# Review of a minibinder against Gemella UPF0122 protein HMPREF1983_00499

The starting design is a 78-residue helical minibinder that rests its second and fourth helices against the UPF0122 protein HMPREF1983_00499 from Gemella. None of these binders has been made or assayed, so all structures and binding outcomes are computed predictions.

Target sequence: MEIEKIIQITQLYDFYSELLSEKQKQYLNDYFFYDLSLTEISENYSISKQAVSNNIKRTVAELEQFEEKLNLIKLNNERLFLLNEIKKITDNRDILDYIYQLEKLEN

Starting design: PSRREEARRALRSALETVSELRDEAERRGHERVRRKFQMIVDYMEEMAGNEAAFDDPDEVFFVMKYSLKLASRILARA

Structure prediction before any mutation:
Amino acid sequence: MEIEKIIQITQLYDFYSELLSEKQKQYLNDYFFYDLSLTEISENYSISKQAVSNNIKRTVAELEQFEEKLNLIKLNNERLFLLNEIKKITDNRDILDYIYQLEKLEN
Amino acid sequence: PSRREEARRALRSALETVSELRDEAERRGHERVRRKFQMIVDYMEEMAGNEAAFDDPDEVFFVMKYSLKLASRILARA
């Protein structure tokens, strides 16, 4: 499994995991973050390997669809970009304090 | 410091952190965890050795941030 894909999943999970069921979170964590095989996951939960695989595929597709529809990652990137631009044009301490607070709101 | 230099420093710091986690996993005999951290280390080392990567410092910050978050999730389960 390519590390770039795992990193991408980590970002999607960071933004959207609370929209997933507990089962979806468990299988996705075990597979992508804890490096368990589909066989190991299926044995741990006493279900078929195909059921685990189908759940994981569906969960990844849902995470990607959440970003496609909600754009939280895109909006976060745009917000941080603009905040950094404002920091370049001011030395006003009150404005900078608000900027630092804004940077902390969404991670 | 420039955005390029900030990114370089941040990547180096993140690489050191995950390398320490990998070494600790090795000392504890947690081979699956060690392999996962090594995969992250290899990825960051490949980026650090590519000077052109720092032409896009925001991509470097992305890789650093989510490599560390991945490492944190690995630890939470280990």

On binder helix 2, M39 and Y43 cover the area around target I3, while R32 and K36 form salt bridges with target E40 and D35, respectively. On helix 4, binder F62, Y66, L70 and R73 lie across a surface that includes target I6, I7, T10, Q11, Y13 and F33. Binder K69 pairs with target D14, and binder R77 with target D30.

All mutations are in the binder. Each candidate is compared with the parent sequence, meaning the best design up to that point.

## E59Y

In the modelled complex, E59Y is an affinity-enhancing change. The glutamate on helix 4 has no steady partner, whereas tyrosine hydrogen-bonds to target E4. Replacing a negative charge with a donor probably suits this acidic neighbour. Binder F62 also picks up target Q8, and E59Y is carried forward.

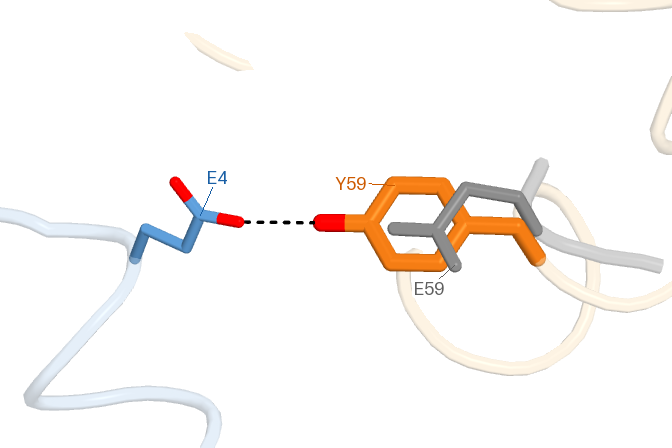
E59Y beside target E4, with the old side chain in gray, the new one in orange and target residues in blue. These views use one predicted model apiece and draw its polar contacts as dashes; only those that persist from model to model count as bonds in the text.

## R77Y

The R77Y candidate, modelled with the target, is seemingly a weaker binder. Tyrosine at this end of helix 4 still touches target Y34 and adds N29, but the salt bridge to target D30 becomes a hydrogen bond. Extra packing apparently fails to repay the lost charge pair, and R77 stays.

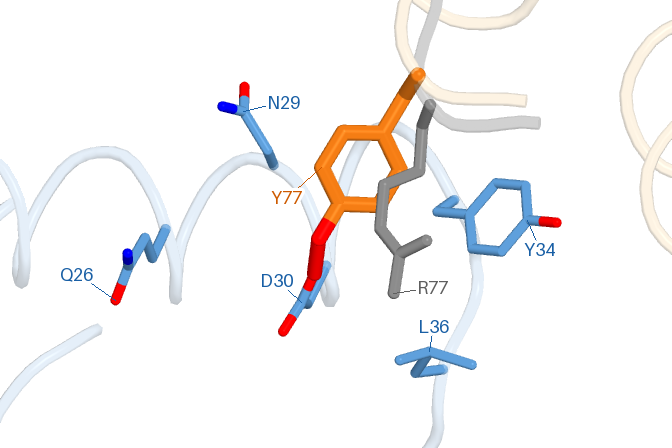
R77Y with target Q26, N29, D30, Y34 and L36.

## I74T

Think of I74T as a large upgrade to predicted binding. Isoleucine on helix 4 only grazes target F33 and Y34, while threonine hydrogen-bonds to the F33 backbone, and binder A78 settles against target Y34. A small hydroxyl-bearing residue likely satisfies a backbone group that a hydrocarbon cannot. I74T joins E59Y in the parent sequence.

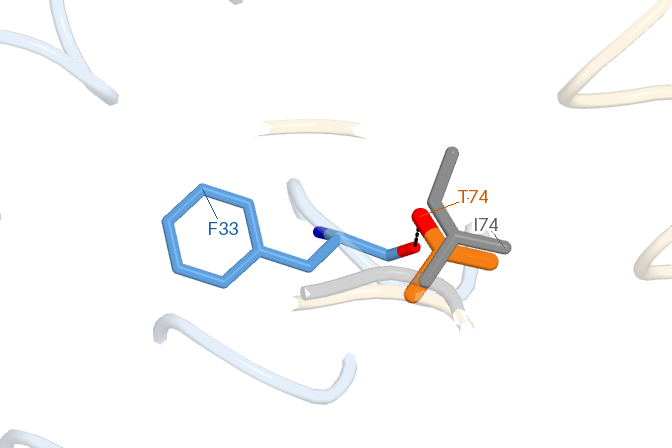
I74T next to target F33.

## K69H+R73V

Predicted affinity following K69H+R73V turns out far lower. In the parent sequence, both helix 4 residues form salt bridges with target D14, and R73 also lies against target Y13 and F33. The candidate cannot be placed reliably, so its contacts are unknown. Losing positive charge around D14 is a plausible cause, though neither mutation is isolated. Both are dropped.

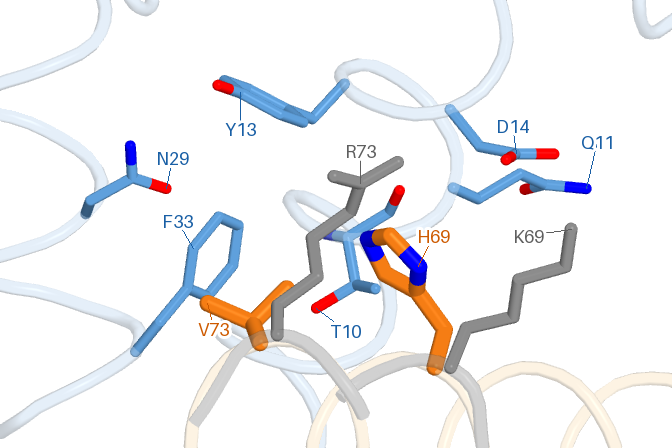
K69H+R73V laid onto the parent's pose, near target T10, Q11, Y13, D14, N29 and F33.

## R77W

Per the model, R77W probably impairs recognition of the target. Tryptophan rests against target N29 and Y34 but gives up arginine's salt bridge to D30. As with tyrosine, a ring seems a poor exchange for the charge, and the parent sequence is unchanged.

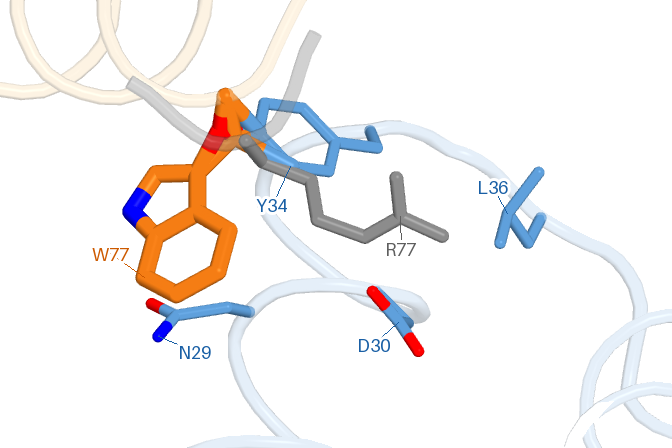
R77W among target N29, D30, Y34 and L36.

## T74D

For T74D, the computed call is far worse. Aspartate loses threonine's hydrogen bond to the target F33 backbone and only brushes F33 and Y34. The salt bridges from binder K36 to target D35 and binder R73 to target D14 also disappear. Like isoleucine, a charged aspartate has no side-chain donor, which may explain why both trail threonine. T74 is kept.

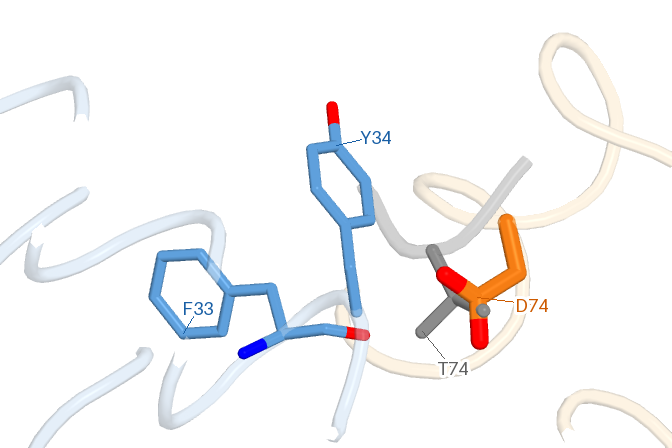
T74D beside target F33 and Y34.

## F62S

In the predicted complex, F62S is a strongly affinity-reducing change. Phenylalanine on helix 4 spans target I7, Q8 and Q11, whereas serine scarcely reaches Q11. The small polar residue presumably leaves this stretch of target helix uncovered, and F62 remains.

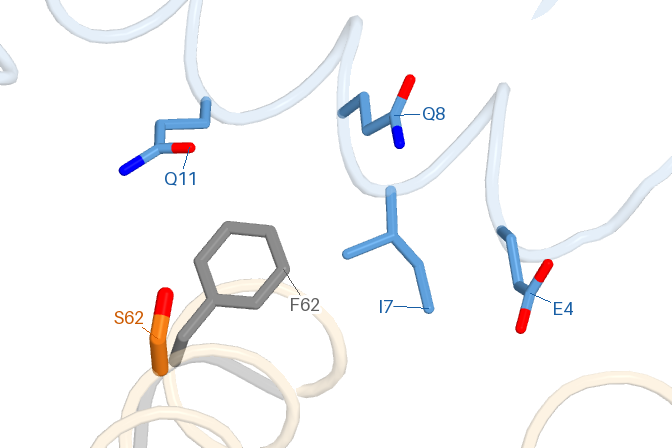
F62S facing target E4, I7, Q8 and Q11.

## R3N+Y66S

Modelled on the target, R3N+Y66S appears to be a much weaker binder. On helix 1, R3 touches target N84, while asparagine finds no lasting partner. On helix 4, Y66 covers target T10, Q11 and D14, while serine meets I7 instead. Binder Y59 also loses its bond to target E4. Removing the ring may be costly, but the mutations cannot be judged separately, and neither is kept.

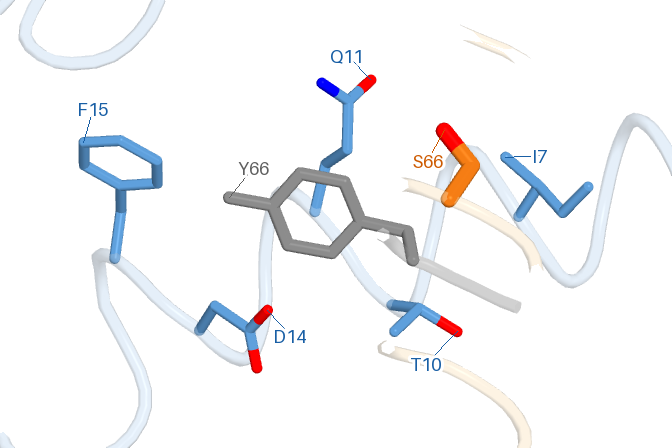
Y66S with target I7, T10, Q11, D14 and F15.

## I40F+K69R

Think of I40F+K69R as a large downgrade to predicted binding. On helix 2, isoleucine's glancing contact with target I3 becomes phenylalanine packing on I3 and I7. Arginine at 69 preserves the salt bridge to target D14 and bonds to the backbone of target N107. The hydrogen bond to target E4 passes from binder Y59 to Y43. These contacts do not explain so large a drop, and the pair is set aside.

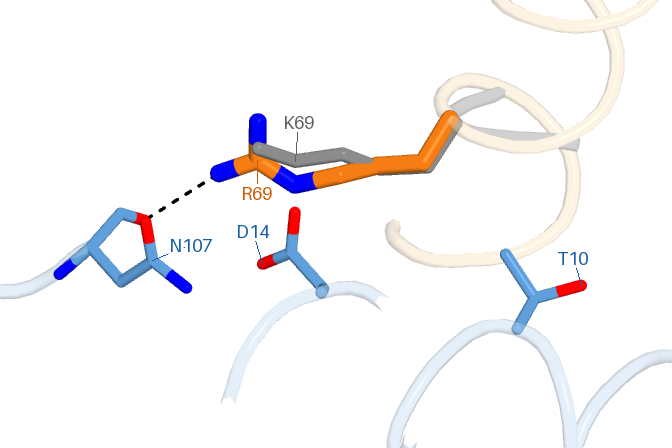
K69R near target T10, D14 and N107.

## R32Y

Computed affinity following R32Y turns out much lower. Arginine on helix 2 lies along target Y34 and L36, bonds to the D35 backbone and pairs with E40. Tyrosine retains only the Y34 contact, and binder K36 and A78 lose some packing too. This acidic site seems to need arginine's reach and charge, so R32 stays.

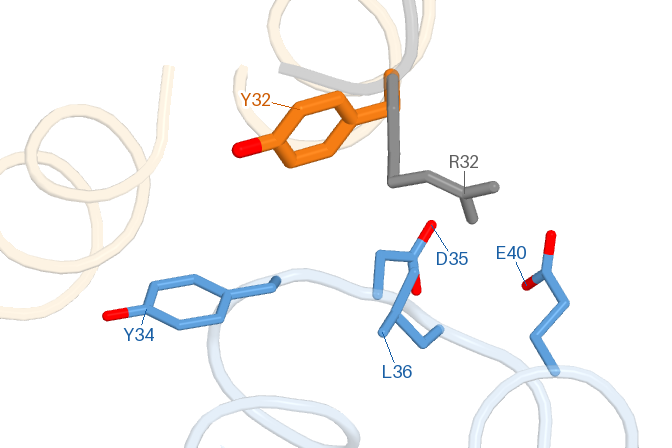
R32Y with target Y34, D35, L36 and E40.

## R73Y+R77S

Per the model, R73Y+R77S probably leaves recognition of the target about the same. Tyrosine at 73 keeps contact with target Y13 and F33, adds T10, and replaces the D14 salt bridge with a hydrogen bond. Serine at 77 still touches target Y34 but loses D30. A gain at 73 may offset a loss at 77, although neither mutation is tried alone. The parent sequence stands.

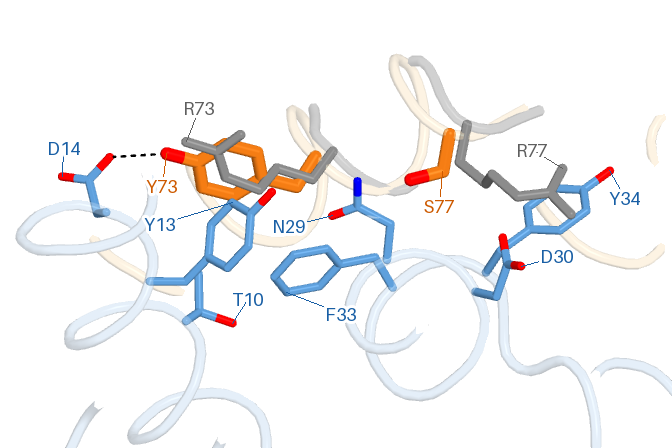
R73Y+R77S with target T10, Y13, D14, N29, D30, F33 and Y34.

## M39E+Y43M

The predicted call on M39E+Y43M is worse. On helix 2, position 39 trades packing on target I3 for a negative charge close to target D35. Methionine at 43 holds on to target I3 and I7 but not E4, which also loses its bond to binder Y59. Repulsion and reduced packing could each outweigh a new salt bridge from binder K65 to target E106. Neither mutation is retained.

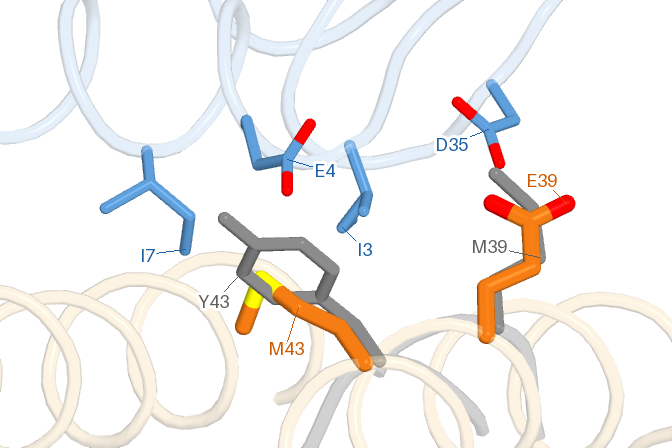
M39E+Y43M beside target I3, E4, I7 and D35.

## L70V

For the modelled complex, L70V is a sharply affinity-reducing change. Leucine on helix 4 reaches target I6, T10 and F33, while the shorter valine misses F33. Binder Y59 and F62 also lose their contacts with target E4 and Q8, respectively. Valine probably underfills this largely hydrophobic site, and it is generally less comfortable in a helix. L70 is kept.

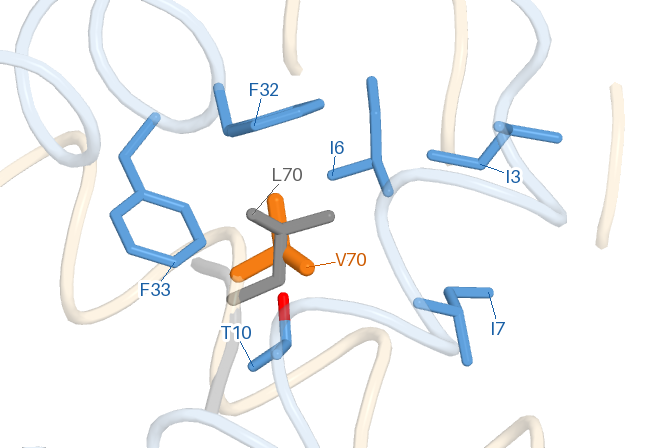
L70V among target I3, I6, I7, T10, F32 and F33.

## R77Q

The R77Q candidate, as modelled, is seemingly a weaker binder. Glutamine sits against target N29 and Y34 and hydrogen-bonds to D30 in place of the salt bridge. This again suggests that a neutral donor cannot stand in for the positive charge, and R77 remains.

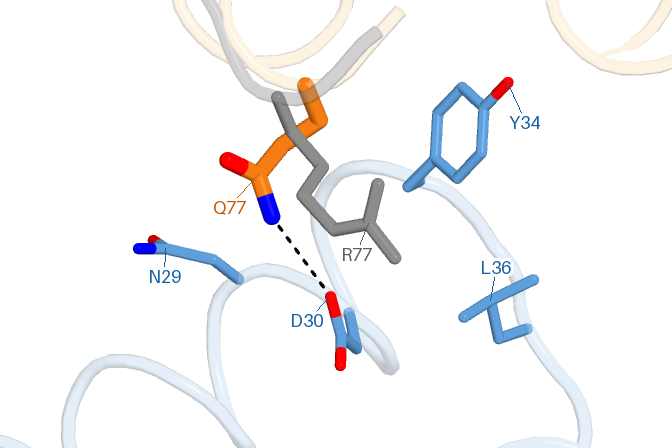
R77Q near target N29, D30, Y34 and L36.

## F62H

Think of F62H as a downgrade to expected binding. Histidine only skims target I7 and Q11, where phenylalanine packs against both and Q8, and binder Y59 loses its bond to target E4. The penalty is milder than with serine, consistent with a site that rewards size and hydrophobicity. F62 stays.

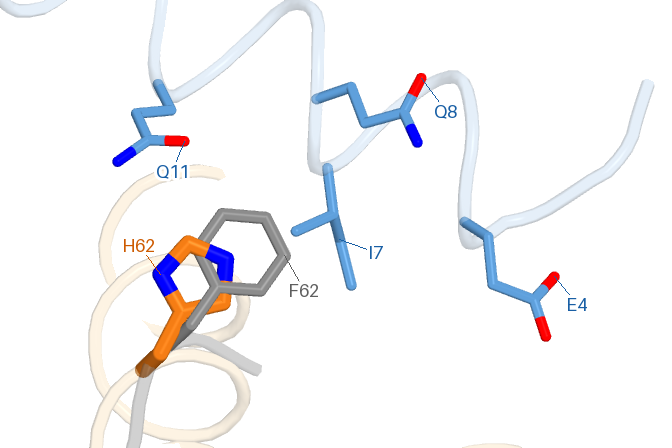
F62H facing target E4, I7, Q8 and Q11.

## M64A+R73Y

Predicted affinity following M64A+R73Y turns out higher. Position 64 on helix 4 makes no steady target contact as either residue. Tyrosine at 73 again adds target T10 to Y13 and F33, and exchanges the D14 salt bridge for a hydrogen bond. Binder K65 now pairs with target E106, while binder T74 and R77 gain packing on target F33 and N29, respectively. The ring's broader fit may help, but so may an indirect effect of M64A. Both are carried forward.

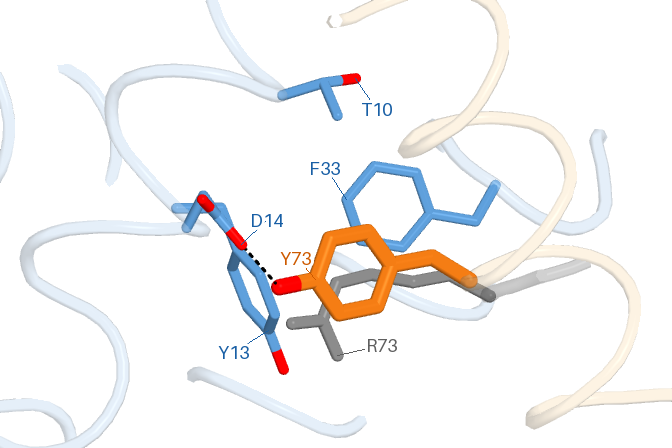
R73Y with target T10, Y13, D14 and F33.

## E59Y+M64A+R73Y+I74T

The best design of the series combines these mutations. It ranks far above the start in predicted binding, and its interface is modelled with confidence.

Final design: PSRREEARRALRSALETVSELRDEAERRGHERVRRKFQMIVDYMEEMAGNEAAFDDPDYVFFVAKYSLKLASYTLARA

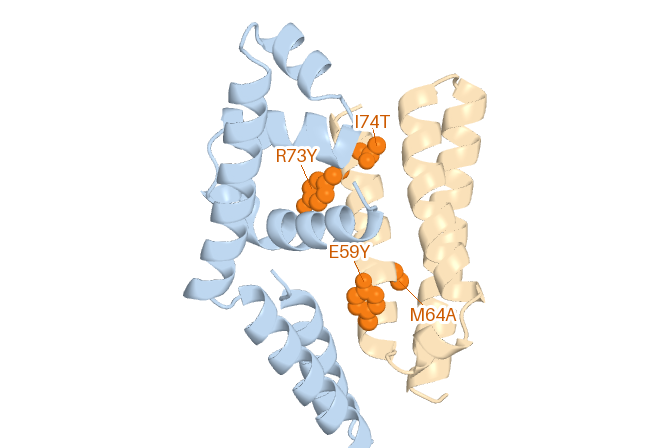
The whole final complex, with the target in pale blue, the binder in pale orange and side chains that differ from the start as orange spheres.

## What this target wants from a binder

The predictions favor a well-filled hydrophobic centre on binder helix 4, with phenylalanine at 62 over target I7, Q8 and Q11, and leucine at 70 reaching target F33. They also favor well-placed hydroxyls: threonine at 74 for the target F33 backbone and tyrosine at 59 for target E4. Around that centre they prefer positive charge, most clearly arginine at 32 for target E40 and at 77 for target D30.

Binder I40, Y43, Y66, K69 and Y73 belong to the favored interface too, but their evidence comes only from paired mutations. Binder K36 pairs with target D35 and is never varied.

The predictions argue against smaller or more polar residues at 62, shortening 70, losing the donor at 74 and neutralizing 32 or 77 on its own. More tentatively, they disfavor an acid near target D35 and the removal of both positive charges beside target D14. Added bulk is no guarantee, since several candidates touch new parts of the target and are still predicted to bind less well.